# Mutating a minibinder against an iron-only hydrogenase system regulator

The target is the iron-only hydrogenase system regulator from Bacillota.

Target sequence: MAQGIFVVGILVDDRANHGPEVQSVLTRFGSTILSRNGIPDPTRSRGIITVTMQSEREDSEKLAAELQGIEGVRARVIHLGDALN

Starting binder: MNEEDLVELLARVEVEFFLGGKEFSVYVSLYLDKDGRFVYRIERIEGDEPPTELEERIIRASFEVVVELLN

Backbone model:
């Protein structure tokens, strides 16, 4: 089974209302997440989070899909490369 | 990226990354370019040890994905 390293970017338009929901999703995927980082939003009205995952591609896609199911949340995945198996 | 393409400096920020059991402080300048797009420029990365190649790629990709979401 091939694992990769993925960076998932997360933009939360109304972080006060949707931030807890985003964190709940991330907690459910916690076993695959190597790190979480907050990045300053130039508008100050949005939350910006990146997570680094070591997982199969399908897991990163599932995380992004669940996040995009939250109102006001956009997510994008970048595949950096394969992990050593 | 060309320095002449950066029009307006919006902020200088420090972003903390925790990777591989290590903490890095990433110093970043946020600009608008001549097309009105947001651009992050990483000025330096500090930590007790320099980042590995993978760690640096993770840091760089994080800002790239954010730019794609913002623009």
């Amino acid at each position: 089974m091939a694992q990769g390293i993925f960076v998932v970017g997360i933009l939360v338009d109304d972080r006060a209302n949707h931030g807890p929901e985003v964190q709940s999703v991330l907690t459910r995927f916690g076993s695959t997440i190597l790190s979480r980082n907050g990045i300053p939003d130039p508008t100050r009205s949005r939350g910006i989070i990146t997570v680094t995952m070591q997982s199969e591609r399908e897991d990163s896609e599932k995380l992004a899909a669940e996040l995009q199911g939250i109102e006001g949340v956009r997510a994008r995945v970048i595949h950096l490369g394969d992990a050593l198996n | 990226m060309n320095e002449e393409d950066l029009v307006e400096l919006l902020a200088r920020v420090e972003v903390e990354f925790f990777l591989g059991g290590k903490e890095f402080s990433v110093y970043v300048s946020l600009y608008l370019d001549k097309d009105g797009r947001f651009v992050y420029r990483i000025e330096r990365i500090e930590g007790d040890e320099p980042p590995t190649e993978l760690e640096e790629r993770i840091i760089r990709a994080s800002f790239e994905v954010v730019v794609e979401l913002l623009n």

Every structure and binding outcome here comes from computation, not from experiment.

## Round 1: F17A

Binder Phe17, on the first strand, rests against target Asn37. What does F17A do?

Predicted affinity falls, so the starting binder remains the parent sequence, the base for further mutations. Ala17 hardly reaches Asn37, and binder Val13 loses contact with target Pro40. A methyl group probably covers too little surface here.

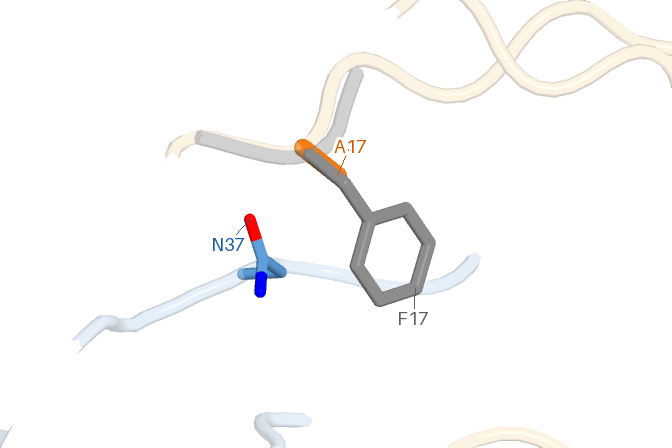
F17A beside target Asn37, with the old side chain gray, the new one orange and the target residue blue. Here and below, any dashes link polar atoms that lie close in one sampled model; the text counts only contacts that most of the models share.

## Round 2: S62N

On the binder's helix, Ser62 touches target Thr50. How does S62N fare?

Predicted affinity rises, and S62N joins the parent sequence. Asn62 keeps that contact and hydrogen-bonds to target Thr50 and Thr52. Its amide likely reaches these threonines on the target's strand more easily than serine's short side chain can.

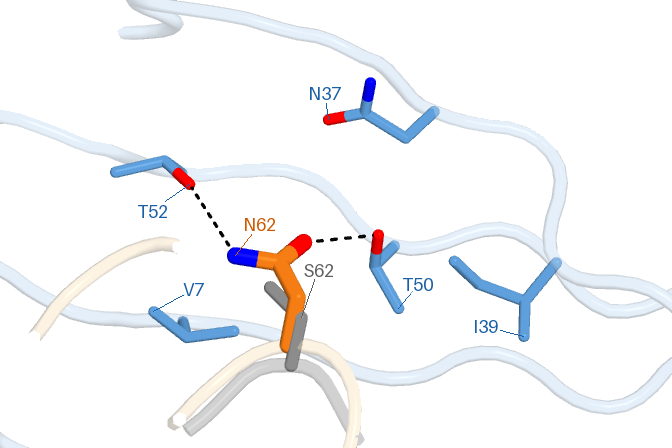
S62N with target Val7, Asn37, Ile39, Thr50 and Thr52.

## Round 3: L70F

Near the end of the binder's helix, Leu70 lies against target Pro42 and Ile48. What follows from L70F?

Predicted affinity is lower, and leucine stays. Phe70 keeps Ile48 but trades Pro42 for target Leu11 and Arg46. The rigid ring may fit less well beside the target's loop than an aliphatic chain.

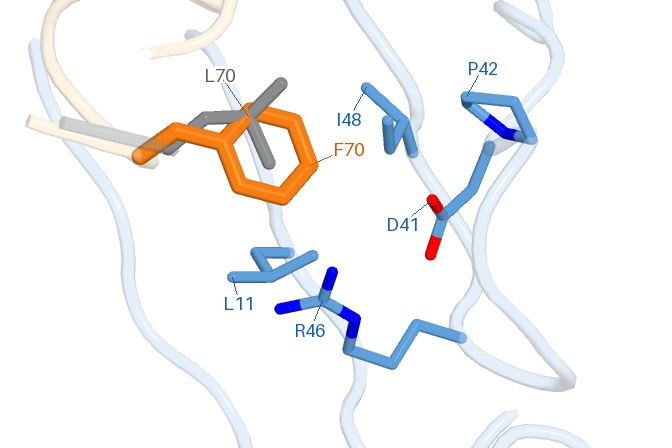
L70F with target Leu11, Pro42, Arg46 and Ile48.

## Round 4: L30F/E68Q

Binder Leu30, on the second strand, meets target Pro42, while Glu68 on the binder's helix only grazes target Arg76 and Ile78. What happens with L30F/E68Q?

Predicted affinity increases, and both mutations are carried forward. Phe30 spans target Ile39 and Pro42, and Gln68 settles against Arg76. Binder Leu10 and Ala11 now reach Pro42 and binder Val15 reaches target Asn37, though binder Tyr40 loses its contacts. Broader nonpolar coverage may explain the gain, but neither mutation can take sole credit.

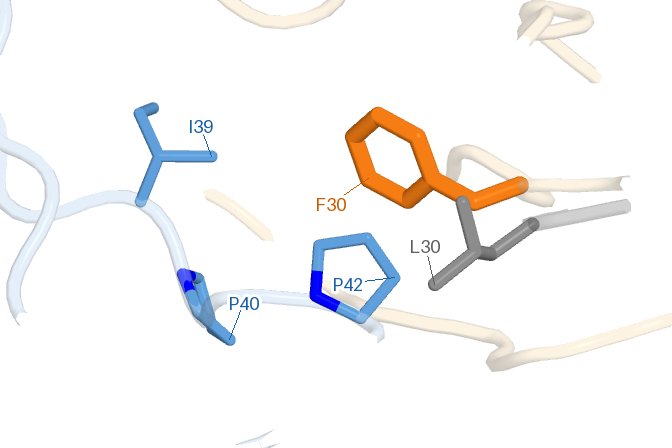
L30F with target Ile39, Pro40 and Pro42.

## Round 5: F30V/Q68K

With binder Phe30 on target Ile39 and Pro42, and binder Gln68 on target Arg76, what does F30V/Q68K bring?

Predicted affinity is about the same, so the parent sequence stands. Val30 touches only Pro42, and binder Tyr40 regains its contacts as binder Val15 loses its own. Lys68 meets target Arg76 and Ile78, placing its positive charge near the arginine's. Gains and losses may cancel.

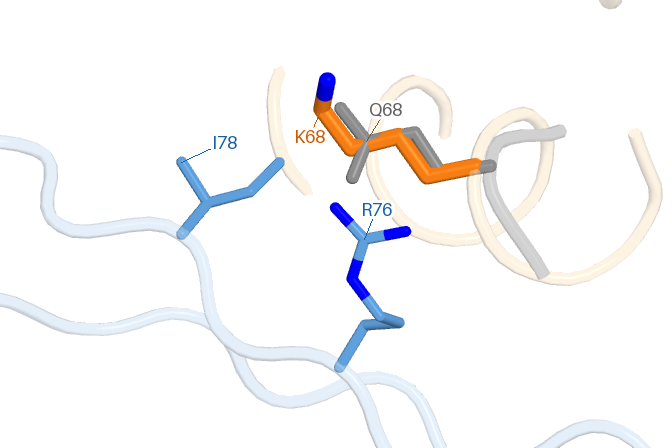
Q68K with target Arg76 and Ile78.

## Round 6: L70M

Binder Leu70 still contacts target Pro42 and Ile48. How does L70M compare?

It is predicted to be tolerated, with no clear gain, and is not kept. Met70 touches target Asp41, Thr43 and Ile48, suggesting that a flexible nonpolar chain can adapt to this loop.

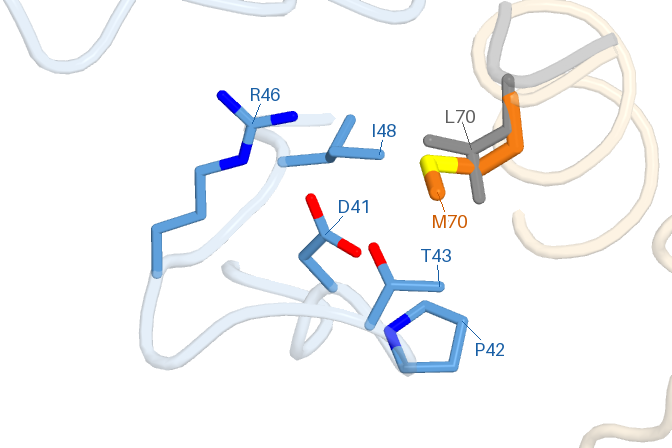
L70M with target Asp41, Pro42, Thr43 and Ile48.

## Round 7: F18Y

Binder Phe18, on the first strand, just brushes target Leu34 and Ser35. What comes of F18Y?

Predicted affinity hardly moves, and phenylalanine stays. Tyr18 only skims Ser35, so its added hydroxyl probably finds little to engage.

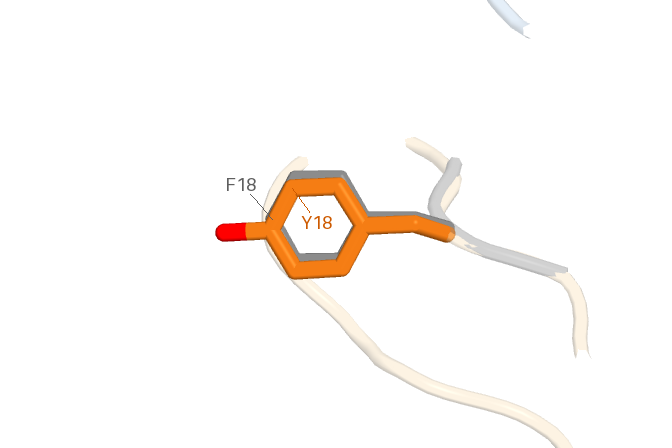
F18Y, with no target residue near enough to draw.

## Round 8: L10P

Leu10, on the binder's first strand, leans on target Pro42. What is the effect of L10P?

The mutation is predicted to be damaging and is dropped. Pro10 makes no consistent target contact. Proline also lacks a backbone amide hydrogen and may distort the strand.

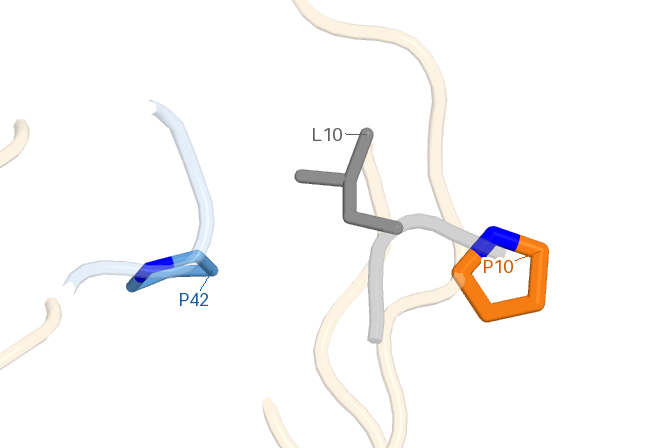
L10P with target Pro42.

## Round 9: Y40F

Binder Tyr40, on the third strand, has no stable target contact in the parent sequence. Does Y40F change anything?

Predicted affinity stays roughly level, and tyrosine remains. Phe40 has no stable contact either, so the hydroxyl appears dispensable.

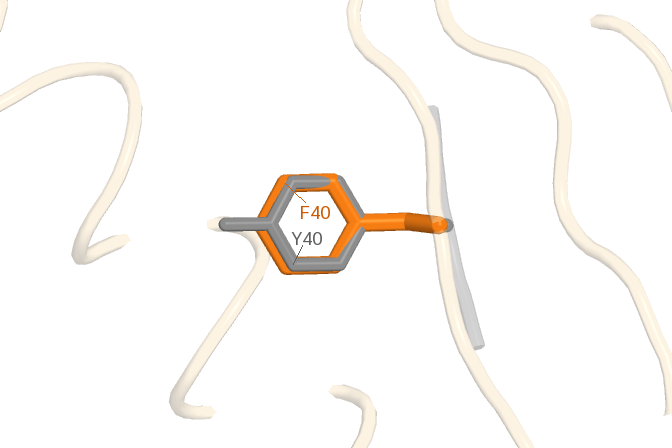
Y40F, with no target residue near enough to draw.

## Round 10: I58L/N62L

On the binder's helix, Ile58 nestles among target Ile5, Thr52 and Leu80, while binder Asn62 hydrogen-bonds to target Thr50 and Thr52. Where does I58L/N62L lead?

Predicted affinity falls sharply, and the pair is discarded. The modelled complex is too uncertain to assign new contacts. Leucine's side chain cannot form asparagine's hydrogen bonds, a plausible cause, but the altered branching at position 58 could also matter.

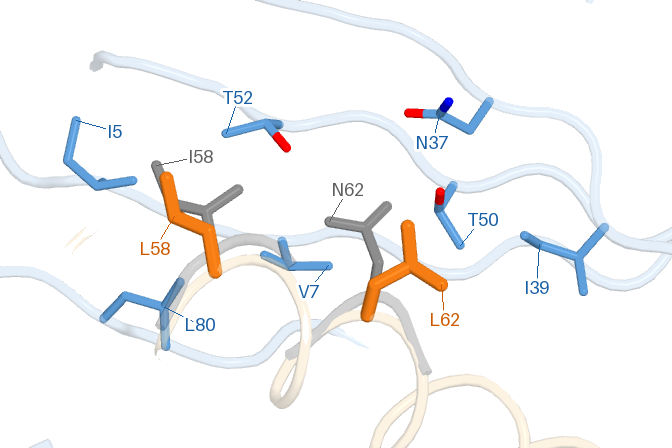
I58L/N62L with target Ile5, Thr50, Thr52 and Leu80.

## Round 11: F17G

What if F17G removes the binder side chain that lies against target Asn37?

Predicted affinity decreases, so Phe17 is retained. Gly17 scarcely meets Asn37, binder Glu16 loses its backbone hydrogen bond to that residue, and binder Asn62 loses its bond to target Thr52. Without the ring, the strand may sit less securely.

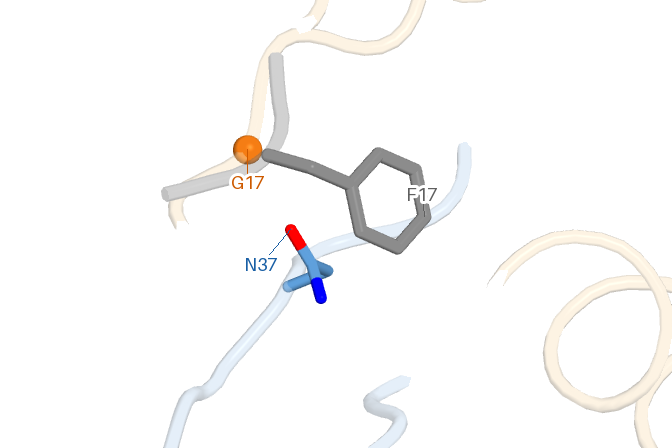
F17G with target Asn37.

## Round 12: F17N

And what if F17N replaces that same ring beside target Asn37 with an amide?

Predicted affinity is again lower, and the parent sequence is unchanged. Asn17 makes only marginal contact with Asn37, and the same hydrogen bonds disappear. Together, the alanine, glycine and asparagine results suggest that this position needs bulk.

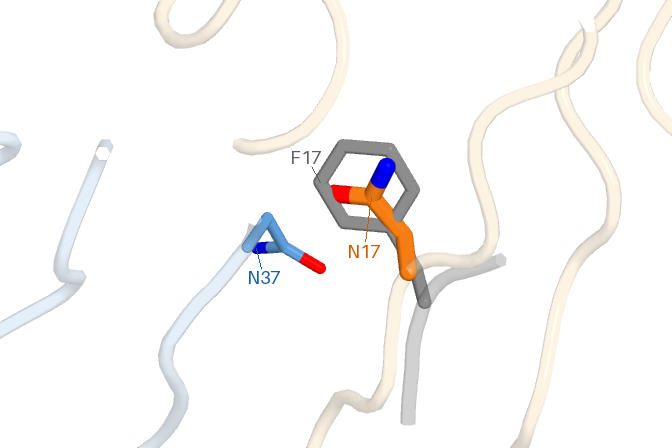
F17N with target Asn37.

## Round 13: N62A

Binder Asn62 hydrogen-bonds to target Thr50 and Thr52. How does the design respond to N62A?

Predicted affinity is far lower, so asparagine stays. Ala62 touches Thr50 without hydrogen bonding, while binder Val15 parts from target Asn37 and binder Glu64 from target Ile78. This single mutation suggests that the threonines need a polar partner.

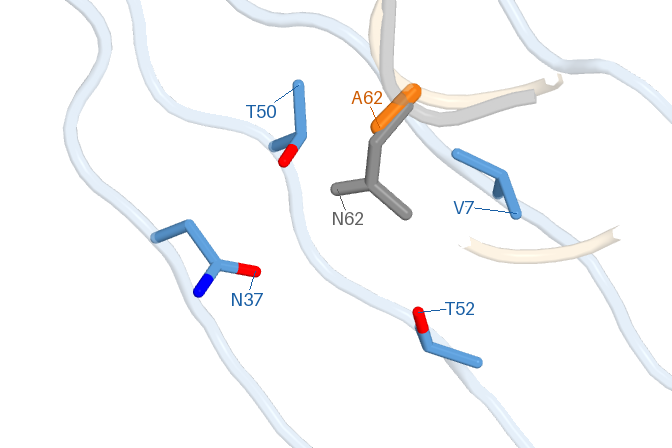
N62A with target Val7, Asn37, Thr50 and Thr52.

## Round 14: V13L/N62H

Binder Val13, on the first strand, contacts target Pro40, and binder Asn62 bonds to the target threonines. What does V13L/N62H do?

Predicted affinity decreases steeply, and neither mutation is kept. Yet Leu13 still meets Pro40, and His62 bonds to both threonines while touching target Val7 and Val51. The contacts do not explain the loss. Histidine may be too bulky, but Leu13 could share the blame.

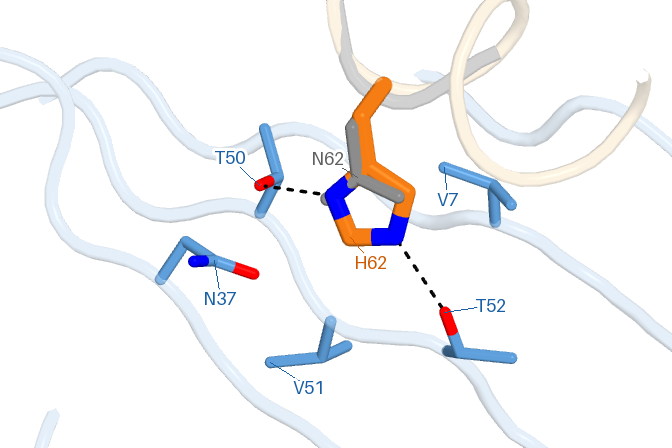
N62H with target Val7, Thr50, Val51 and Thr52.

## Round 15: F38I

Binder Phe38, on the third strand, covers target Pro42 and Thr43. How does F38I turn out?

It is predicted to be advantageous and enters the parent sequence. Ile38 touches only Thr43, while binder Gln68 gains target Ile78 and binder Leu70 gains target Asp41. Binder Val15 loses target Asn37, and binder Asn62 its bond to target Thr52. These exchanges give no clear explanation, though β-branched isoleucine may suit the strand.

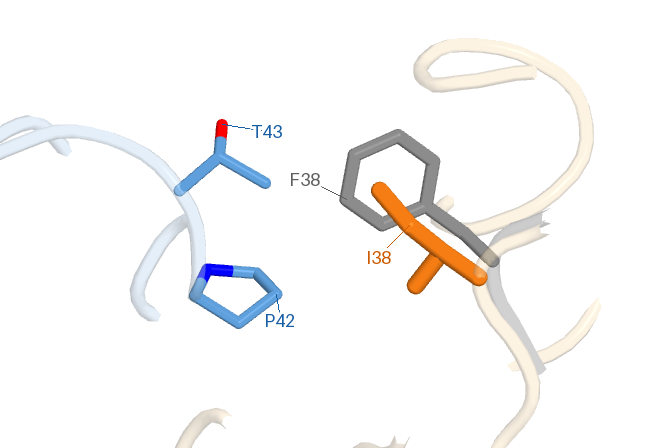
F38I with target Pro42 and Thr43.

## Round 16: L10F/V66E

Binder Leu10 now only grazes target Pro42, and Val66 on the binder's helix sits against target Ile39 and Ile48. What results from L10F/V66E?

The pair is predicted to be severely damaging and is dropped. Phe10 reaches target Pro42 and Thr43, binder Ala11 loses Pro42, and Glu66 stays against both isoleucines. Burying a charge on this nonpolar patch is a likely cost, although the mutations are not tested separately.

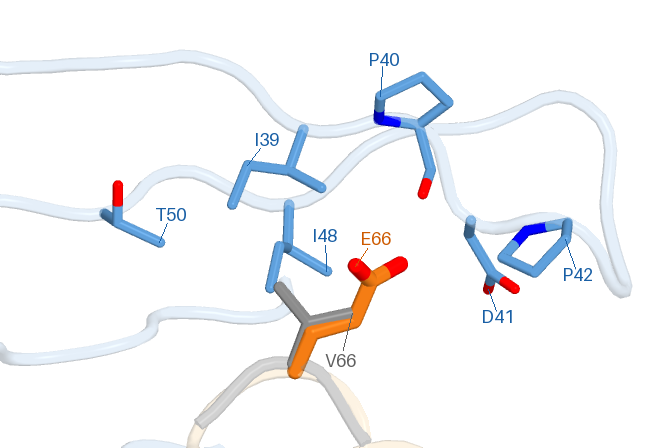
V66E with target Ile39, Pro42, Ile48 and Thr50.

## What does this target want from a binder?

The best design carries L30F/F38I/S62N/E68Q, and its predicted affinity is far higher than the starting binder's.

Final sequence: MNEEDLVELLARVEVEFFLGGKEFSVYVSFYLDKDGRIVYRIERIEGDEPPTELEERIIRANFEVVVQLLN

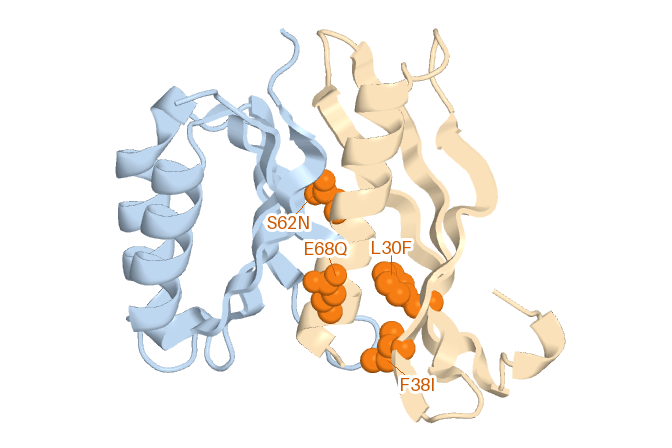
The final complex, with the target pale blue, the binder pale orange and the side chains that differ from the start as orange spheres.

The predictions favor a largely nonpolar helix face laid across the target's strands. In the confidently modelled final interface, binder Ile58 and Ala61 cover target Ile5, Val7 and Leu80. Binder Phe63 and Val66 meet target Ile39, and binder Val65 and Leu69 lie over target Gly9 and Arg76. Within this face, position 62 does best with asparagine, hydrogen-bonded to target Thr50.

On the binder's strands, the predictions favor bulky Phe17 against target Asn37, next to the backbone hydrogen bond from binder Glu16. The target loop around Pro42 and Thr43 takes nonpolar binder side chains: isoleucine at 38, leucine or methionine at 70, and phenylalanine at 30, whose predicted benefit appears only jointly with Gln68. Binder positions 18 and 40 tolerate conservative aromatic swaps.

The predictions argue against small residues at 17, proline at 10, phenylalanine at 70 and alanine at 62. Leucine or histidine at 62 and glutamate at 66 also look risky, though that evidence comes only from paired mutations.